Side-chain replacements in a minibinder for a DUF2911 domain-containing protein

The target, a DUF2911 domain-containing protein from Acidobacteriota: MKKILLATVLGCCALGAAAQTMSTTHMTQEKDKQGAALPSPRMETSAMLGKAKITISYGSPSIKGREMSTLVPTGKIWRLGANEATSLTSSGDLMIGTQHVPAGSYTLFIMPTETGWMLAINKQTGQWGLTYDESQDLGRTPLKSATLPSSQEKLSISIEDIKGGMGQLHIKWGTVNASTMIMAH

The starting binder, 89 residues long: GNYVAQLTEDEIDDLADILAADLRREFPRGPSLEALRRFRRRFARMVARALGVKFSEEEELELFRRLERAVRRKPEYRDVAERFFDALR

The two are predicted to dock like this:
Amino acid sequence: MKKILLATVLGCCALGAAAQTMSTTHMTQEKDKQGAALPSPRMETSAMLGKAKITISYGSPSIKGREMSTLVPTGKIWRLGANEATSLTSSGDLMIGTQHVPAGSYTLFIMPTETGWMLAINKQTGQWGLTYDESQDLGRTPLKSATLPSSQEKLSISIEDIKGGMGQLHIKWGTVNASTMIMAH
Amino acid sequence: GNYVAQLTEDEIDDLADILAADLRREFPRGPSLEALRRFRRRFARMVARALGVKFSEEEELELFRRLERAVRRKPEYRDVAERFFDALR
Repeated sequence: MKKILLATVLGCCALGAAAQTMSTTHMTQEKDKQGAALPSPRMETSAMLGKAKITISYGSPSIKGREMSTLVPTGKIWRLGANEATSLTSSGDLMIGTQHVPAGSYTLFIMPTETGWMLAINKQTGQWGLTYDESQDLGRTPLKSATLPSSQEKLSISIEDIKGGMGQLHIKWGTVNASTMIMAH
Repeated sequence: GNYVAQLTEDEIDDLADILAADLRREFPRGPSLEALRRFRRRFARMVARALGVKFSEEEELELFRRLERAVRRKPEYRDVAERFFDALR
């Protein structure tokens, strides 16, 4: 019994020492009022940036053979998700790209432009994703664009390359990998 | 240690965008020398806090050398380089 307990404690301690360099994501299958599965699951991505806890909740749509130019058309605000608006909650003040974001809760949208995607950070919360009130924008910041090696069928939002209170916010869908620095301050 | 050397070129590039945006916002009519000195110290502290460290004076100077070089490489920031790096040297 003593030997088994010591091995268990050592194993748990070793596993608990691993550094976190990437957000974690949980999926929940959403259902309509009749109990049928909705096509897009709800994803909850979370990370610590220093002492700030970040949580992003979003519906994760699939491309399903559609054209990305139809799903995310240039010049039209895009809800960055499915169903309820994509939300971001932070326990601390952030810098997202060039935008200062006080601690609190926000919804996220994308404005696709000729030169790339802009992330819009909106003060309205709890709305359905097709509701966008531009007068409630806290601000916008450009995202850097990269091309994924193959098309990603389901939208994902993650925080990667975490280094203390600094990391990279990634939005990936289709062949697009849009990213910017996210930093607690 | 040398914590600034641990920042990648991509991280420096991102911080340079933040630096340029913050300079434009804070100093729309141009800074005094003392205001710019206080700003640079505050910006360096923000980066150090994000990394969970403290910078030495030499690390702060190296950070700004790299940031200024990154800003100068971007044509969209010519006004920043002229107003904040060239005019006050």

The site combines the target's strand methionines M95, M166, M181 and M183 with polar residues such as T98, H100, K144, K163 and Q168. The binder meets it mainly with helices 1 and 2. Every structure and binding effect described here is computed, with none measured. Each round alters the reference, meaning the best binder so far.

1. What should we expect from D to W at position 14 with D to F at position 22? Weaker predicted binding. On helix 1, D14 forms a salt bridge with target K144 and a hydrogen bond with Q168. W14 trades these for contacts around target G97 and M183, while F22 settles against M95. Binder E11 and L15 both lose target M181, so the added bulk may disturb the existing fit.

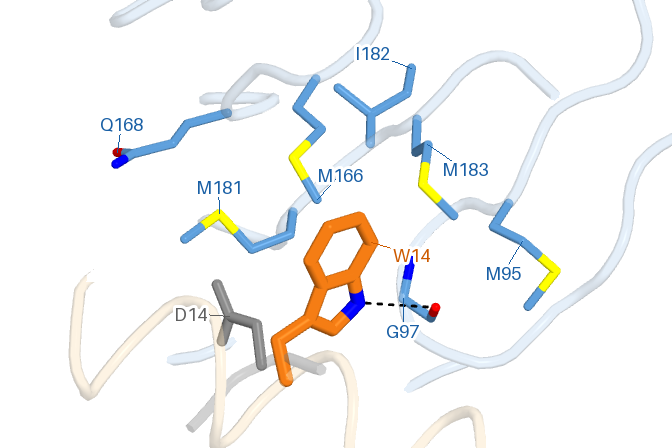
D to W at position 14 near target G97, M181 and M183, with the old side chain gray, the new one orange and target residues blue. Only one of the repeated predictions is pictured each time, with dashes for its possible hydrogen bonds; the text counts only contacts that most of the models share.

2. Does affinity survive Q to W at position 6, E to I at position 11 and D to Y at position 17? No, predicted affinity falls sharply, and no reliable binding arrangement emerges. Isoleucine cannot reproduce the salt bridge from E11, on helix 1, to target K163. That is one plausible cause, though either new aromatic could contribute.

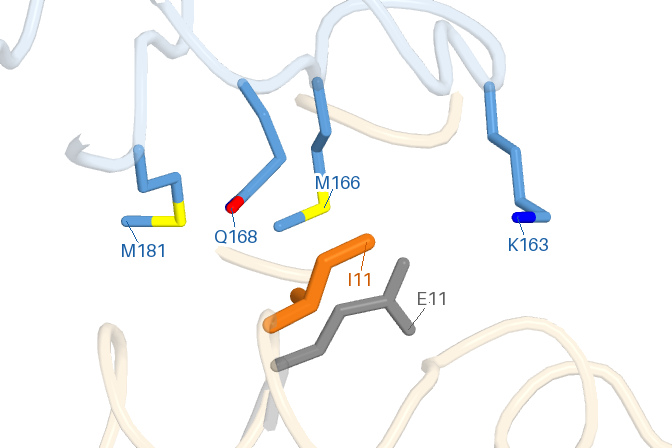
E to I at position 11, near target K163 and M181.

3. With D to I at position 14 and D to V at position 22, does the binder hold more or less avidly? Far less, the prediction says, and its placement becomes uncertain. D22 only grazes target H100, so suspicion falls on losing D14's polar bonds to target K144 and Q168.

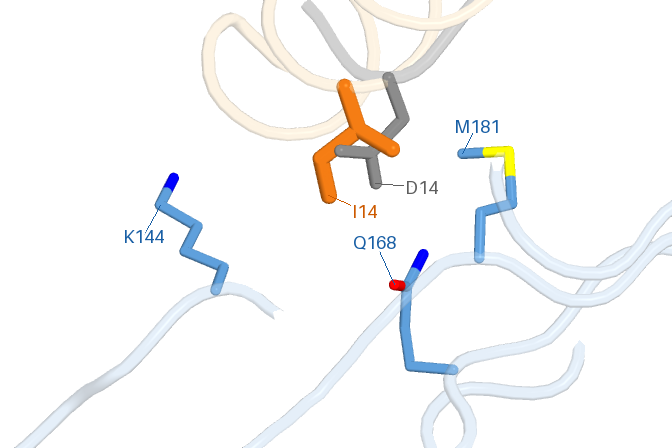
D to I at position 14, near target K144, Q168 and M181.

4. Do I to Q at position 18 and R to L at position 25 improve recognition? No, predicted recognition worsens. On helix 1, Q18 keeps target M95 and hydrogen bonds to the G97 backbone, but gives up T98. L25 loses arginine's hydrogen bond to target H100. The new bond apparently does not repay these losses.

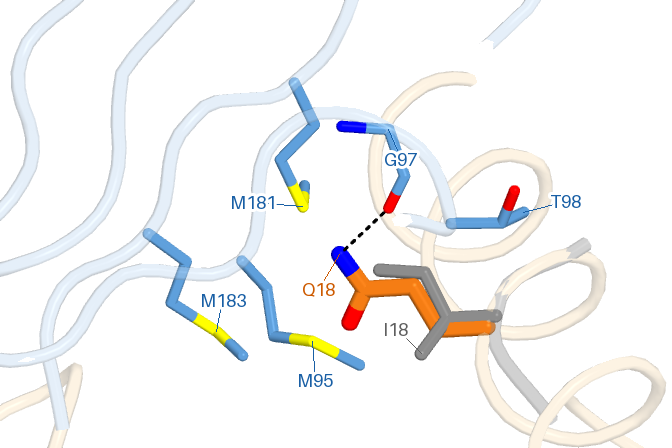
I to Q at position 18, near target M95, G97 and T98.

5. Up, down or flat: binding after L to N at position 15 and L to M at position 51? Far down in the prediction, with no dependable placement. Binder L15 lies against target M181 and M183, and L51 against K163 and M166. A polar asparagine probably suits the methionines poorly, although its effect is not isolated.

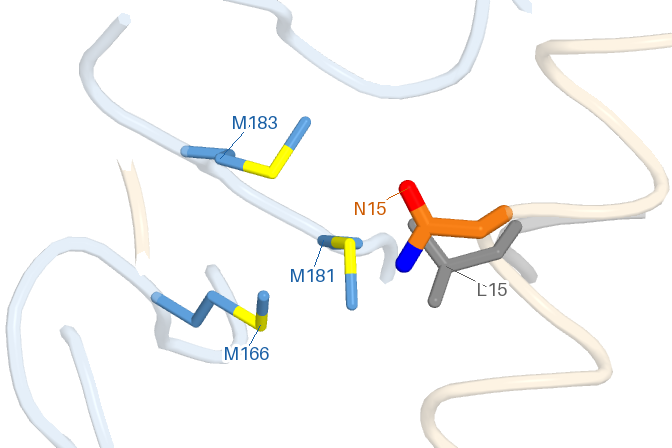
L to N at position 15, near target M166, M181 and M183.

6. What is the likely effect of D to Q at position 14 with A to L at position 50? Binding is expected to diminish greatly. Q14 keeps target Q168 but loses the K144 salt bridge, which binder D10 takes up. On helix 2, L50 retains the backbone bond to target G165, yet binder L15 loses target M183 and binder M46 loses H185. The larger leucine may crowd its neighbours.

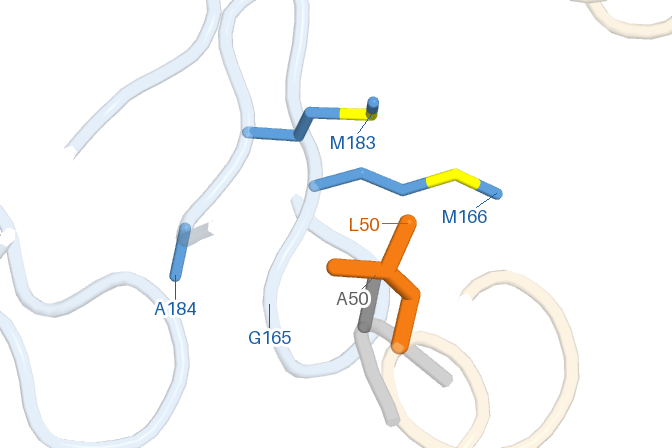
A to L at position 50, near target G165 and M183.

7. Do L to F at position 23, K to E at position 54 and F to M at position 64 leave affinity as it was? No, predicted affinity actually increases, and this design replaces the starting one as the reference. None of these positions steadily touches the target, before or after. Packing against target K163 passes from binder L51 to E11, but the contacts do not clearly explain the gain.

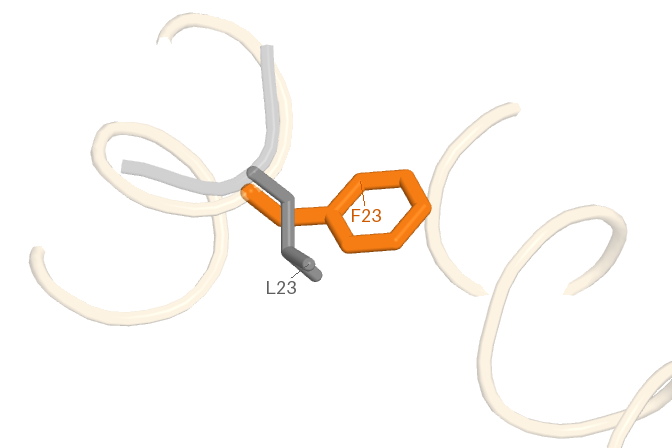
L to F at position 23, with no target residue close enough to draw.

8. After A to D at position 5, D to E at position 13 and E to R at position 82, is binding more or less avid? Apparently neither: predicted binding is about the same, so the reference stays. Neither the old nor the new residues hold a steady target contact. That includes D13, which bridges to target K144 in the starting design.

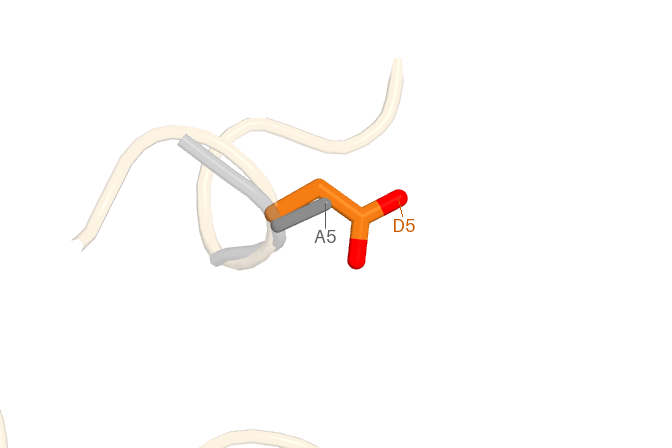
A to D at position 5, with no target residue within drawing range.

9. Is the target better recognized with L to D at position 15 and D to S at position 22? No, modelled recognition is far worse, and the binder finds no convincing seat. L15 now rests against target M166, M181 and M183. Burying a charge among them is probably costly, echoing round 5.

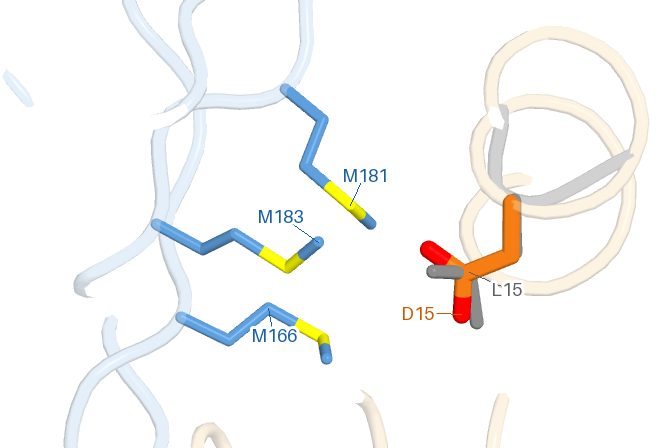
L to D at position 15, laid onto the earlier design's pose near target M166, M181 and M183.

10. Does binding rise, fall or hold after A to R at position 21, M to I at position 46 and A to R at position 50? It is predicted to fall steeply, leaving the arrangement unresolved. A21 sits against target T98, M46 against M183 and H185, and A50 against G165 and M183. Long, charged arginines may not fit where alanines do.

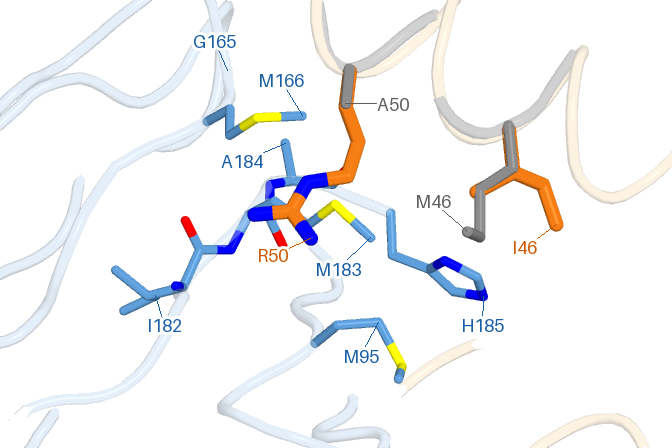
A to R at position 50 and M to I at position 46, laid onto the earlier design's pose near target G165, M183 and H185.

11. What follows from Q to G at position 6, D to S at position 13 and F to H at position 23? Binding is expected to diminish. G6 keeps the backbone hydrogen bond to target K163, and the other positions still lack steady target contacts. Binder I18 loses target T98, perhaps because histidine at position 23 supports helix 1 less well.

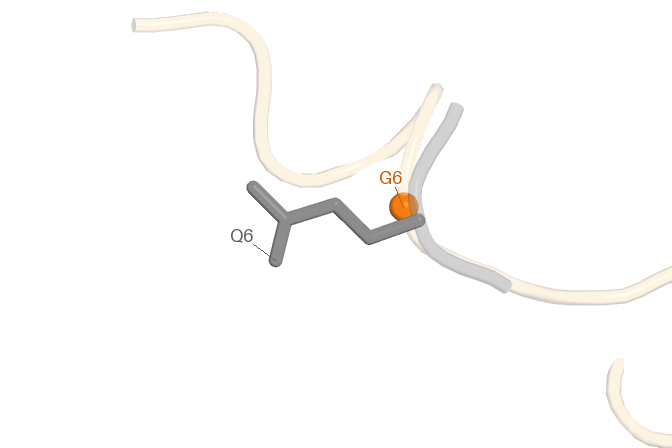
Q to G at position 6, with no target residue near enough to show.

12. Is affinity intact after L to K at position 7 and D to E at positions 17 and 22? No, computed affinity drops heavily, with no trustworthy bound structure. Both aspartates only brush the target, whereas L7, in the opening loop, leans on target M166. Lysine may suit that greasy contact poorly and repel target K163.

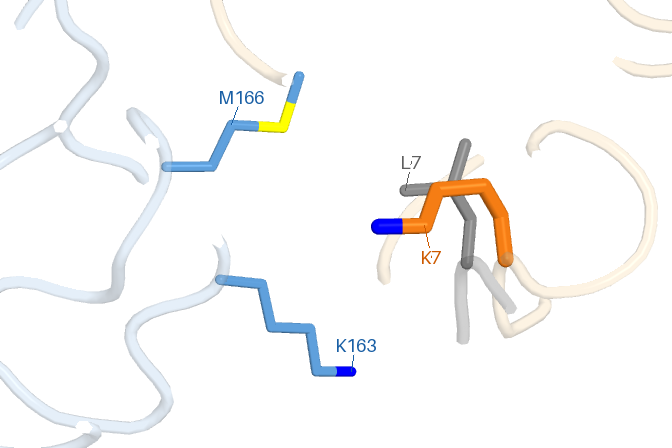
L to K at position 7, near target K163 and M166.

13. Do G to S at position 1 and D to S at position 10 make binding more or less avid? More avid, by prediction, and both enter the reference. Neither serine steadily contacts the target. D10's glancing contact with target K144 disappears, and binder D13 regains its salt bridge there. This pairing may explain the gain, despite binder K74 bringing a like charge close.

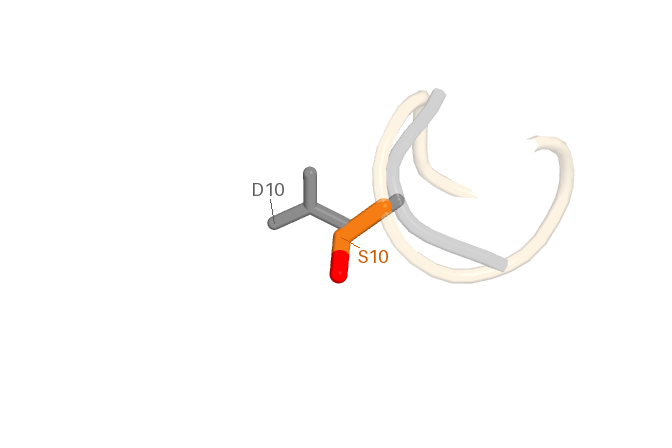
D to S at position 10, with no target residue close enough to draw.

14. Does recognition improve with Q to E at position 6 and G to E at position 30? No, predicted recognition is essentially unaffected, and neither is kept. E6 preserves the backbone hydrogen bond to target K163, and loop position 30 has no steady target contact either way.

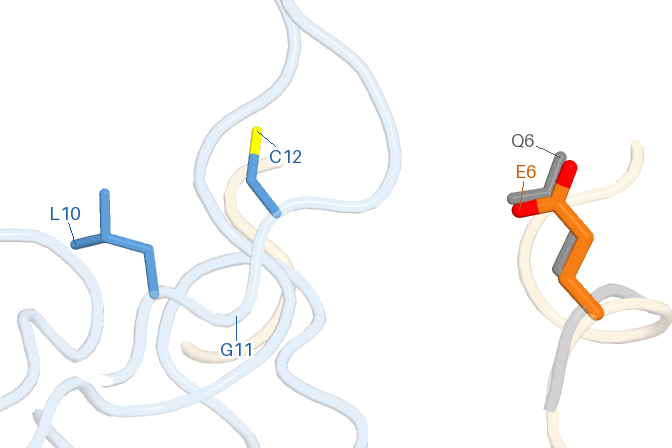
Q to E at position 6, with target L10, G11 and C12.

15. Up, down or flat after L to A at position 7, D to S at position 13 and D to Q at position 14? Predicted binding goes down. Both salt bridges to target K144 vanish, though Q14 keeps Q168 and M181. A7 loses leucine's light touch on target K163 and M166, and binder Q6, E11 and L15 also shed contacts. The missing charges probably share the blame.

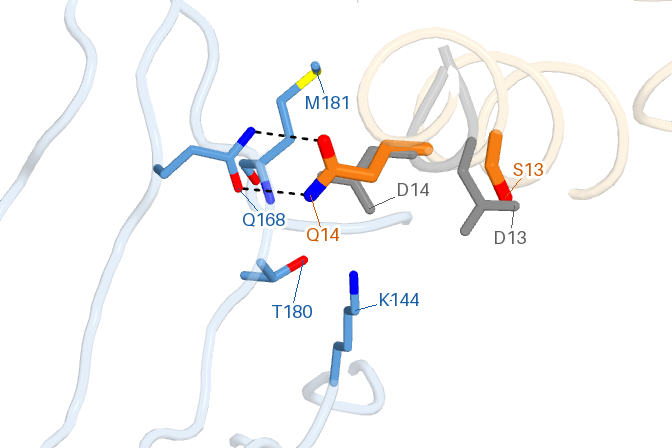
D to Q at position 14 and D to S at position 13, near target K144, Q168 and M181.

16. What do you expect of L to F at position 7, E to D at position 11 and R to K at position 49? Much weaker predicted binding. F7 rests on target M166 and K49 skims H185, while D11 keeps the K163 salt bridge but loses M181. Binder Q6, D13 and L15 lose contacts too, suggesting that the shorter acid or the larger ring shifts helix 1.

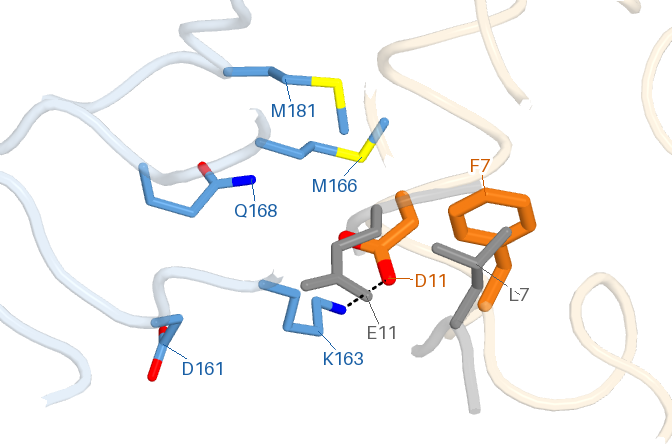
E to D at position 11 and L to F at position 7, near target K163, M166 and M181.

17. Is affinity preserved with Q to E at position 6, G to E at position 30 and V to A at position 53? Yes, predicted affinity is about the same, and the reference stands. The backbone bond to target K163 persists, as in round 14, and neither residue at loop position 53 steadily touches the target.

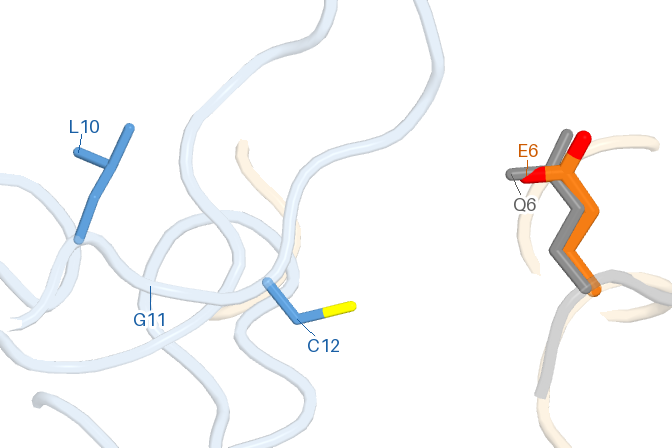
Q to E at position 6, shown with target L10, G11 and C12.

The best design carries the replacements from rounds 7 and 13 and is predicted to bind far better than the start: SNYVAQLTESEIDDLADILAADFRREFPRGPSLEALRRFRRRFARMVARALGVEFSEEEELELMRRLERAVRRKPEYRDVAERFFDALR

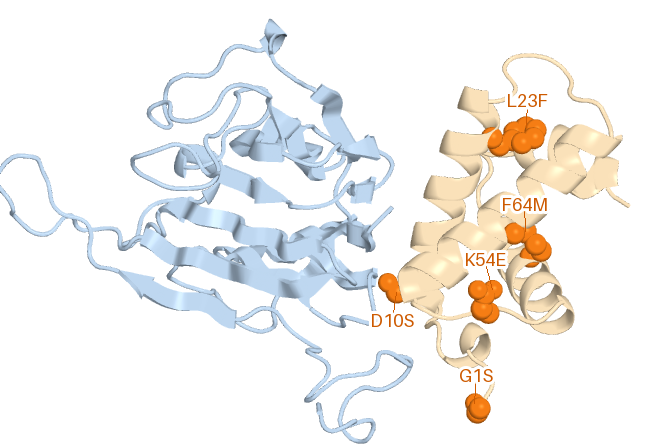
The final complex, with the target pale blue, the binder pale orange and side chains that differ from the start as orange spheres.

So what does this target want? The predictions favor a nonpolar centre, with binder L15, I18, M46 and L51 covering the target's methionines, and small alanines at positions 21 and 50. Around it they favor acids: E11 reaches both target K163 and M181, while D13, D14 and D17 pair with K144 in the final design, and D14 also bonds to Q168. Binder D22 and R25 add hydrogen bonds to target H100 and the T98 backbone.

The predictions disfavor polar residues at position 15, removing the charge at 14, shortening or neutralizing E11, and bulk at 50, although every round combines replacements, so each lesson is an inference. Both predicted gains keep the central side chains and alter positions with little or no direct contact.